The target is an XdhC family protein from Roseitalea porphyridii.

Target sequence: MFTMTDASDHPLDFAERAMRQGREVAIASLIACPPAVALRVGQQMAVDEDDAIAGSLGNERIEAAIVARARAVIESGAPEIIDLDGSGAPGSPEDATMRVYIERVG

Starting nanobody, numbered sequentially like the target: QVQLVESGGGLVQPGGSLRLSCVDSRSSESYFAMNWYRQAPGKERELVAALFGIGITAYADSVKGRFTISRDNAKNTVYLQMRDLKPEDTAVYYCNLYDLYYGSDSPWGQGTQVTVSS

Modelled complex:
């Protein structure tokens, strides 16, 4: 979740800077997250045209998947909704499935 | 000057309903996200609901199924419909309409108090 008070490299501040520099950028937003996944709805990750990242939505596997789809979103301009396995924990996939909305803003 | 005005808060009994409104004087600009946050005393501000891009919504688990975020584009107003209110929903509710042109300077309102108590 982004806040107005954090000075670290927030995904939306990263995206704003990229836009002002004329760079292409996508924002991935967590829109559904089961309780078993230690993330919060609204948490974000930004990815620019050179695969630079701000923020995080999970481990390296999750990040790589999001970067790959963000690259496709930047190229096409079409937003995507994807479902990802947010954990390796046993149980139904729905118990660990996180839903991510990715859109180009740059 | 851009100003957000939240309204619709008040005192309500458990199980009751309220609808919060957030009006942005700029009108018609494309927002990346339209958010409702809340802050209870001694707690950090938390996201309650968000409305993105083409109508994609997100809700905190604690309010899912009870709260609905929506927008009336003609009135440039963002709503938070709250149903089945509980004492733990007591907080000051803030609207934030995030516009990437303004970045972290995107406006916040002054907040509207919601108190759920018998």
């Amino acid at each position: 979740m982004f806040t107005m008070t954090d000075a670290s490299d927030h995904p939306l501040d990263f995206a704003e800077r990229a836009m002002r520099q004329g760079r292409e950028v996508a924002i991935a937003s967590l829109i559904a997250c089961p309780p078993a996944v230690a993330l919060r709805v609204g948490q974000q990750m930004a990815v620019d045209e050179d695969d630079a990242i701000a923020g995080s939505l999970g481990n390296e596997r999750i990040e790589a998947a999001i970067v790959a789809r963000a690259r496709a979103v930047i190229e096409s301009g079409a937003p995507e909704i994807i479902d990802l396995d947010g954990s390796g924990a046993p149980g139904s996939p729905e118990d660990a499935t996180m839903r991510v909305y990715i859109e180009r803003v740059g | 000057q851009v100003q957000l005005v939240e309204s619709g808060g008040g005192l309500v009994q458990p199980g009751g309903s309220l609808r919060l409104s957030c009006v942005d004087s700029r009108s018609s600009e494309s927002y990346f996200a339209m958010n409702w946050y809340r802050q209870a005393p001694g707690k950090e501000r938390e996201l309650v609901a968000a409305l993105f891009g083409i109508g994609i919504t997100a809700y905190a688990d604690s309010v899912k199924g009870r709260f609905t975020i929506s927008r009336d584009n003609a009135k440039n107003t963002v709503y938070l419909q709250m149903r089945d209110l509980k004492p733990e929903d007591t907080a000051v509710y803030y609207c934030n309409l995030y516009d990437l042109y303004y970045g972290s300077d995107s406006p916040w309102g002054q907040g509207t108090q919601v108190t759920v108590s018998s």

Nothing here is tested in an assay: every structure and every effect on binding is a model's prediction.

Binder Phe32, in CDR1, rests against target Leu12, Ile27, Glu103 and Val105. With the starting nanobody as the template, is F32L predicted to weaken binding?

Result: Yes, it is. The design has no reliable pose, so its contacts are unknown. Leucine is still hydrophobic, but may be too small to cover the patch spanned by the ring.

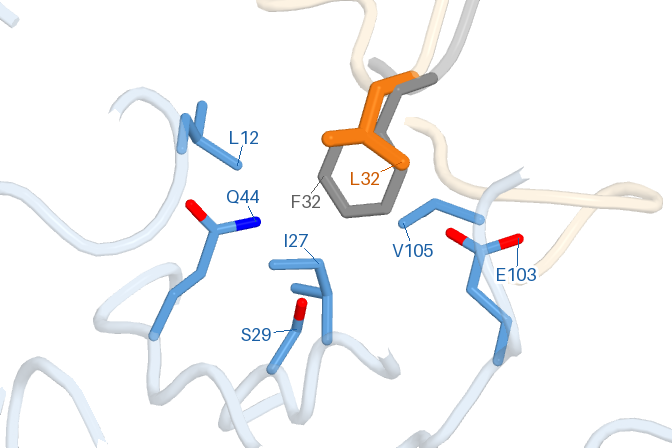
F32L near target Leu12, Ile27, Glu103 and Val105, with the old side chain gray, the new one orange and target residues blue. These views use one predicted model apiece and draw its polar contacts as dashes; a bond that most other predictions lack is treated as absent in the text.

Binder Ala58, in CDR2, sits against Ile31 on a target strand. Does A58K undermine what the template does well in the model?

Result: Yes, severely. No dependable pose emerges. A long, charged lysine probably fits poorly where a methyl group meets a hydrophobic side chain.

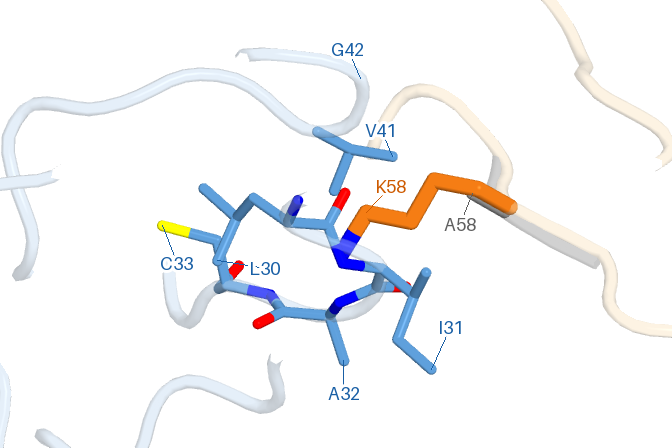
A58K, laid onto the earlier design's pose, near target Ile31, Val41 and Gly42.

A58L puts a larger nonpolar group at that same contact with target Ile31. Does it leave predicted affinity intact?

Result: No, predicted affinity drops sharply, and the pose is again uncertain. Since both lysine and leucine fare badly, lack of room is a likelier explanation than charge alone.

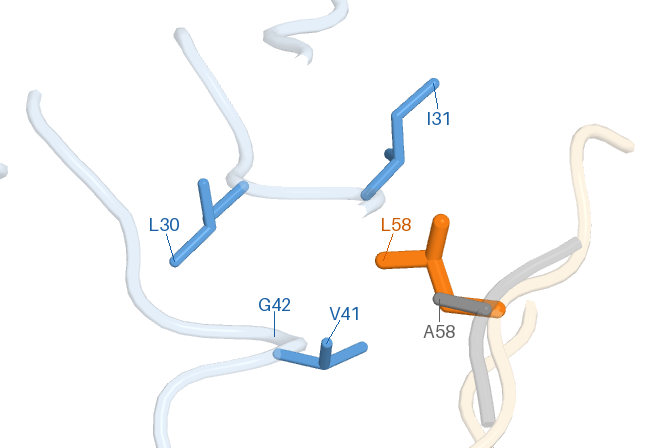
A58L near target Leu30, Ile31, Val41 and Gly42.

Binder Tyr98, in CDR3, lies against Leu12 on a target helix and hydrogen-bonds to its backbone. Is Y98I expected to weaken binding?

Result: No, it greatly strengthens predicted binding, and this design becomes the template. Ile98 keeps the Leu12 contact without the hydrogen bond. Binder Ser104 gains contact with target His10, while binder Phe32 loses Leu12. A compact aliphatic side chain may fit beside the leucine better than a ring, letting CDR3 settle against the helix.

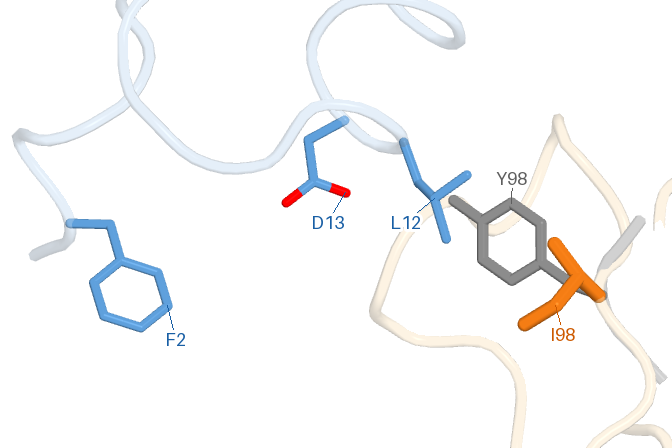
Y98I near target Phe2, Leu12 and Asp13.

The binder's new Ile98 makes a nonpolar contact with target Leu12. Does I98R undermine the template's modelled binding?

Result: Yes, by a wide margin. Arg98 still touches Leu12, but the pose shifts and binder Tyr101 loses its backbone hydrogen bond to target Arg20. Arginine's length and charge seem ill-suited to this hydrophobic spot.

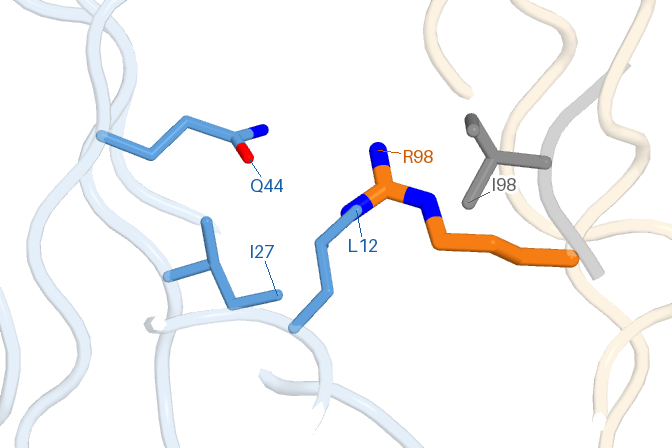
I98R near target Leu12, Ile27 and Gln44.

In the template, binder Phe32 covers target Ile27, Glu103 and Val105, while binder Tyr59, in CDR2, grazes Ile31 and Val41. Do F32L and Y59F together leave computed affinity intact?

Result: No, computed affinity falls steeply. Leu32 holds only Glu103, and Phe59 just brushes Val41. Binder Ile56 picks up target Ile81, but the backbone hydrogen bond to target Arg20 disappears. The lost hydrophobic contacts at position 32 plausibly contribute, though Y59F may share the responsibility.

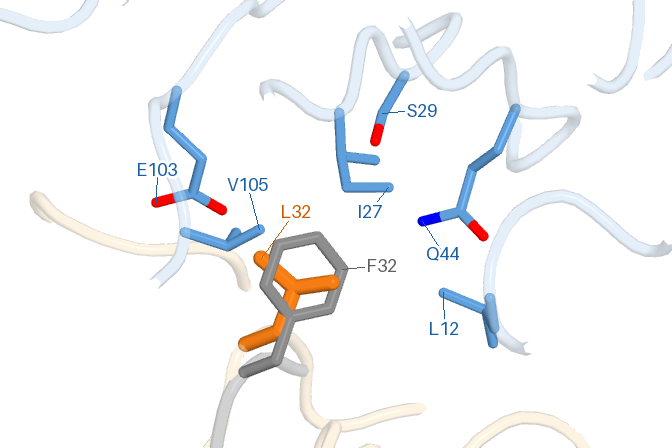
F32L near target Ile27, Glu103 and Val105.

Binder Tyr102, in CDR3, only skims Asp13 and Glu16 on the target helix. Is Y102F predicted to weaken binding?

Result: No, predicted binding looks unaffected, and the template stays. Phe102 retains a faint contact with Glu16. The tyrosine hydroxyl apparently contributes little at this edge of the interface.

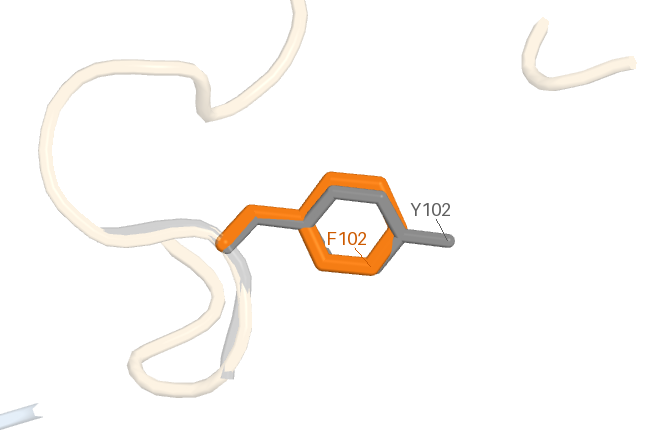
Y102F, with no target residue close enough to be drawn.

Binder Ile54, in CDR2, leans on target Tyr101. Binder Ser104, in CDR3, touches target His10 and hydrogen-bonds to Asp13, including through the backbone. Does combining I54G and S104R undermine the template's modelled binding?

Result: No, the design keeps pace, though it is not carried forward. Gly54 has no lasting contact, while Arg104 meets Leu12 and forms a salt bridge with Asp13. Binder Phe32 regains Leu12, and binder Gly53 makes a backbone hydrogen bond to target Tyr101. Gains may offset losses, or both substitutions may be neutral.

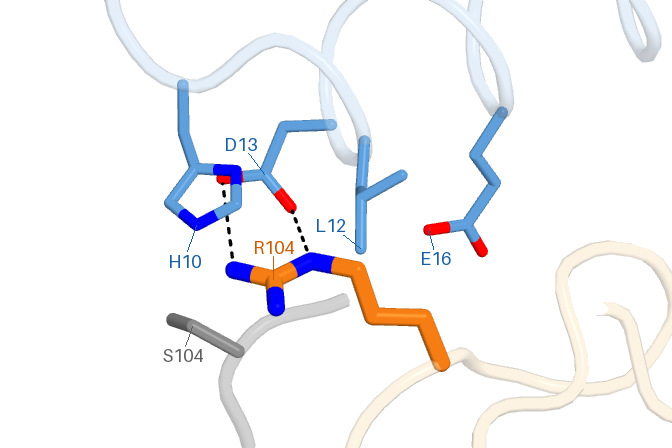
S104R, with the old binder laid onto the new pose, near target His10, Leu12, Asp13 and Glu16.

I54V shortens the binder side chain resting on target Tyr101 by one carbon. Does it leave predicted affinity intact?

Result: Yes, predicted affinity is about the same, and the template keeps Ile54. Valine still reaches Tyr101, so the extra carbon seems dispensable. A salt bridge also appears between binder Glu44 and target Arg40, with no evident net benefit.

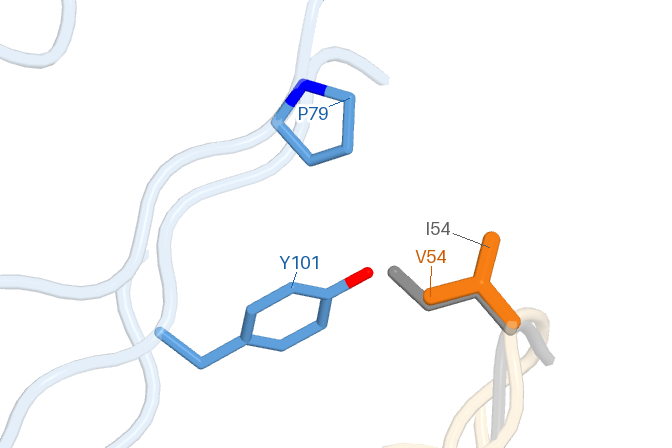
I54V near target Pro79 and Tyr101.

Binder Ile56, in CDR2, contacts target Ile31 and Tyr101. The binder's own Tyr101, in CDR3, lies against target Met19 and Arg20, with a backbone hydrogen bond to the latter. Are I56V and Y101R together expected to weaken binding?

Result: No, they strengthen predicted binding, and both enter the template. Val56 keeps its predecessor's partners and adds target Ile81, while Arg101 gives up the old contacts and merely grazes Glu16. Binder Ile54 gains target Pro79, and binder Leu100 gains Ile27. Closer hydrophobic packing may explain the improvement, as might a positive charge near the acidic helix, but neither substitution can be credited alone.

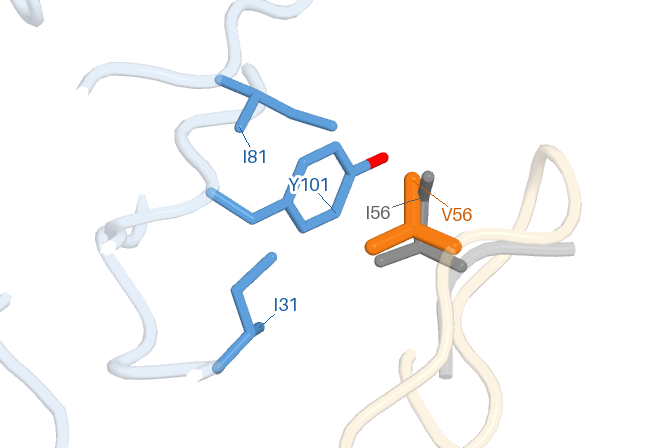
I56V near target Ile31, Ile81 and Tyr101.

In this updated template, binder Phe32 still covers target Ile27, Glu103 and Val105. Does F32L undermine modelled binding here?

Result: Yes, it does. Leu32 touches only Glu103, and binder Leu100 also loses Ile27. This suggests that the aromatic ring both covers the strand surface and helps hold CDR3 against it.

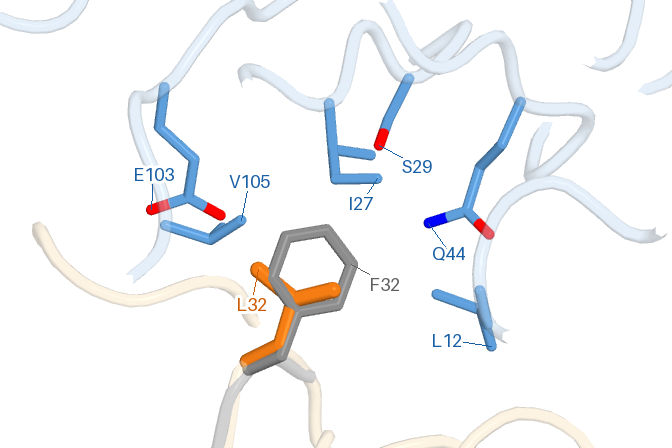
F32L near target Ile27, Ser29, Glu103 and Val105.

In CDR2, binder Thr57 brushes target Ile31, and Tyr59 lightly meets Ile31 and Val41. Do T57I and Y59I leave computed affinity intact?

Result: Yes, computed affinity holds, and the template is unchanged. Ile57 remains a marginal contact, while Ile59 forms a hydrogen bond with Ile31, backbone to backbone. That bond does not use the side chain, and neither isoleucine packs firmly, which may be why little changes.

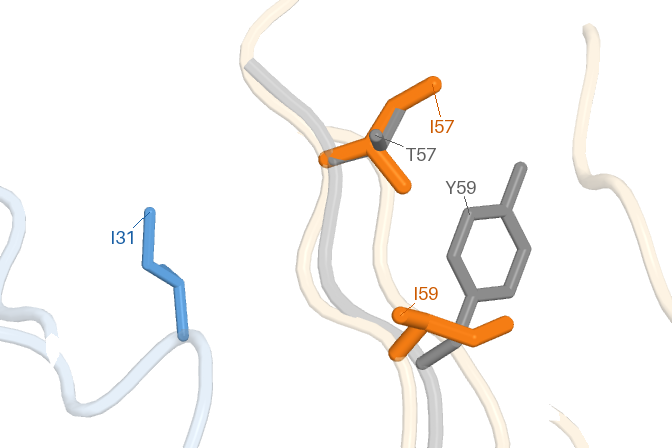
T57I and Y59I near target Ile31.

Binder Gly103, in CDR3, has only slight contact with target Leu12, Asp13 and Glu16, while binder Phe32 lies on target Ile27, Glu103 and Val105. Are F32R and G103Y together predicted to weaken binding?

Result: Yes, greatly. Arg32 makes no stable contact, and Tyr103 only skims Asp13 and Glu16. Binder Leu100 gains Leu12, but binder Ser104 loses His10 and its hydrogen bonds to Asp13. Removing the phenylalanine probably hurts, and replacing a flexible glycine may also distort CDR3.

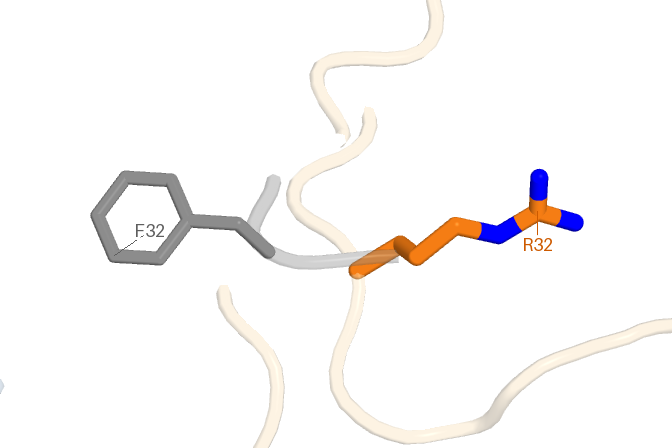
F32R, with the old binder laid onto the new pose and no target residue close enough to be drawn.

Binder Ile98 rests on target Leu12, while binder Tyr102 has no consistent partner in the current template. Does pairing I98F with Y102I undermine modelled binding?

Result: Yes, it undermines it. Phe98 keeps Leu12, Ile102 grazes Glu16, and binder Leu100 adds Leu12. However, binder Val56 loses target Ile81, and Ser104 loses His10 and its backbone hydrogen bond to Asp13. A ring at position 98 may displace the loop, consistent with isoleucine outperforming tyrosine, although the effect of Y102I cannot be separated.

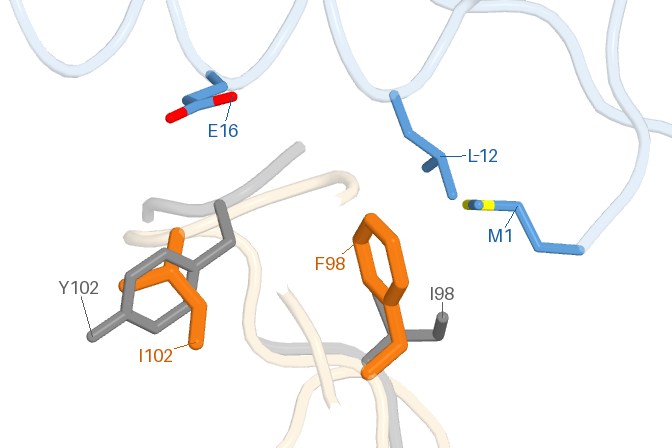
I98F and Y102I near target Met1, Leu12 and Glu16.

F32R by itself puts a positive charge where the binder's ring meets target Ile27, Glu103 and Val105. Does it leave predicted affinity intact?

Result: No, predicted affinity drops sharply. Arg32 forms a salt bridge with Glu103 and touches Val105, but the binder shifts. Its Ile54, Val56 and Leu100 lose target Pro79, Ile81 and Ile27, respectively. One charge pair apparently cannot replace the packing that the ring supports.

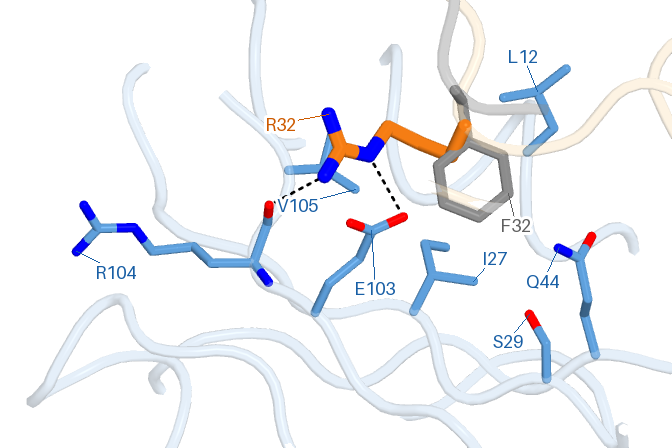
F32R near target Ile27, Glu103 and Val105.

Binder Leu100, in CDR3, bridges Met19 on the target helix and Ile27 and Val105 on the strands. Is L100F expected to weaken binding?

Result: Yes, it is. Phe100 keeps Met19 and Val105 and adds Leu12 and Ala15, but lets go of Ile27. The ring seems to sit toward the helix, fitting the space between helix and strands less well than leucine.

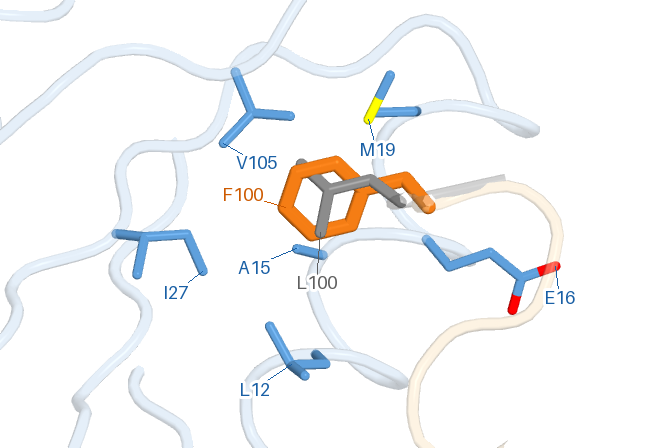
L100F near target Leu12, Ala15, Met19, Ile27 and Val105.

The best design overall carries I56V, Y98I and Y101R. It is predicted to bind far better than the starting nanobody, and its interface is modelled with confidence.

Its sequence: QVQLVESGGGLVQPGGSLRLSCVDSRSSESYFAMNWYRQAPGKERELVAALFGIGVTAYADSVKGRFTISRDNAKNTVYLQMRDLKPEDTAVYYCNLIDLRYGSDSPWGQGTQVTVSS

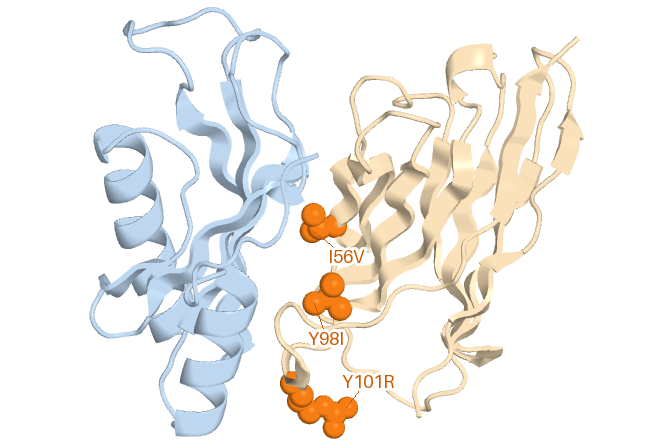
The whole final complex, with the target pale blue, the binder pale orange and the side chains that differ from the start as orange spheres.

The predictions favor a binder that covers this target's hydrophobic helix and strand surfaces with closely sized side chains. At binder position 32 they favor phenylalanine, over target Ile27, Glu103 and Val105. Position 98 does best with isoleucine against target Leu12, and position 100 with leucine against Met19, Ile27 and Val105. Position 58 does best kept small, as alanine against target Ile31.

Around these, binder Phe52 covers target Ser29, Ile31 and Tyr101, and framework Leu47 meets Val41, though neither is varied. Binder Val56, favored together with Arg101, packs against target Ile31, Ile81 and Tyr101, while Ser104 offers a polar partner to Asp13. Binder positions 54, 57, 59 and 102 tolerate at least some substitutions.

The predictions argue against leucine or arginine at binder position 32, added bulk at 58, arginine and probably rings at 98, and phenylalanine at 100. Throughout, they favor preserving hydrophobic fit over trading it for a salt bridge.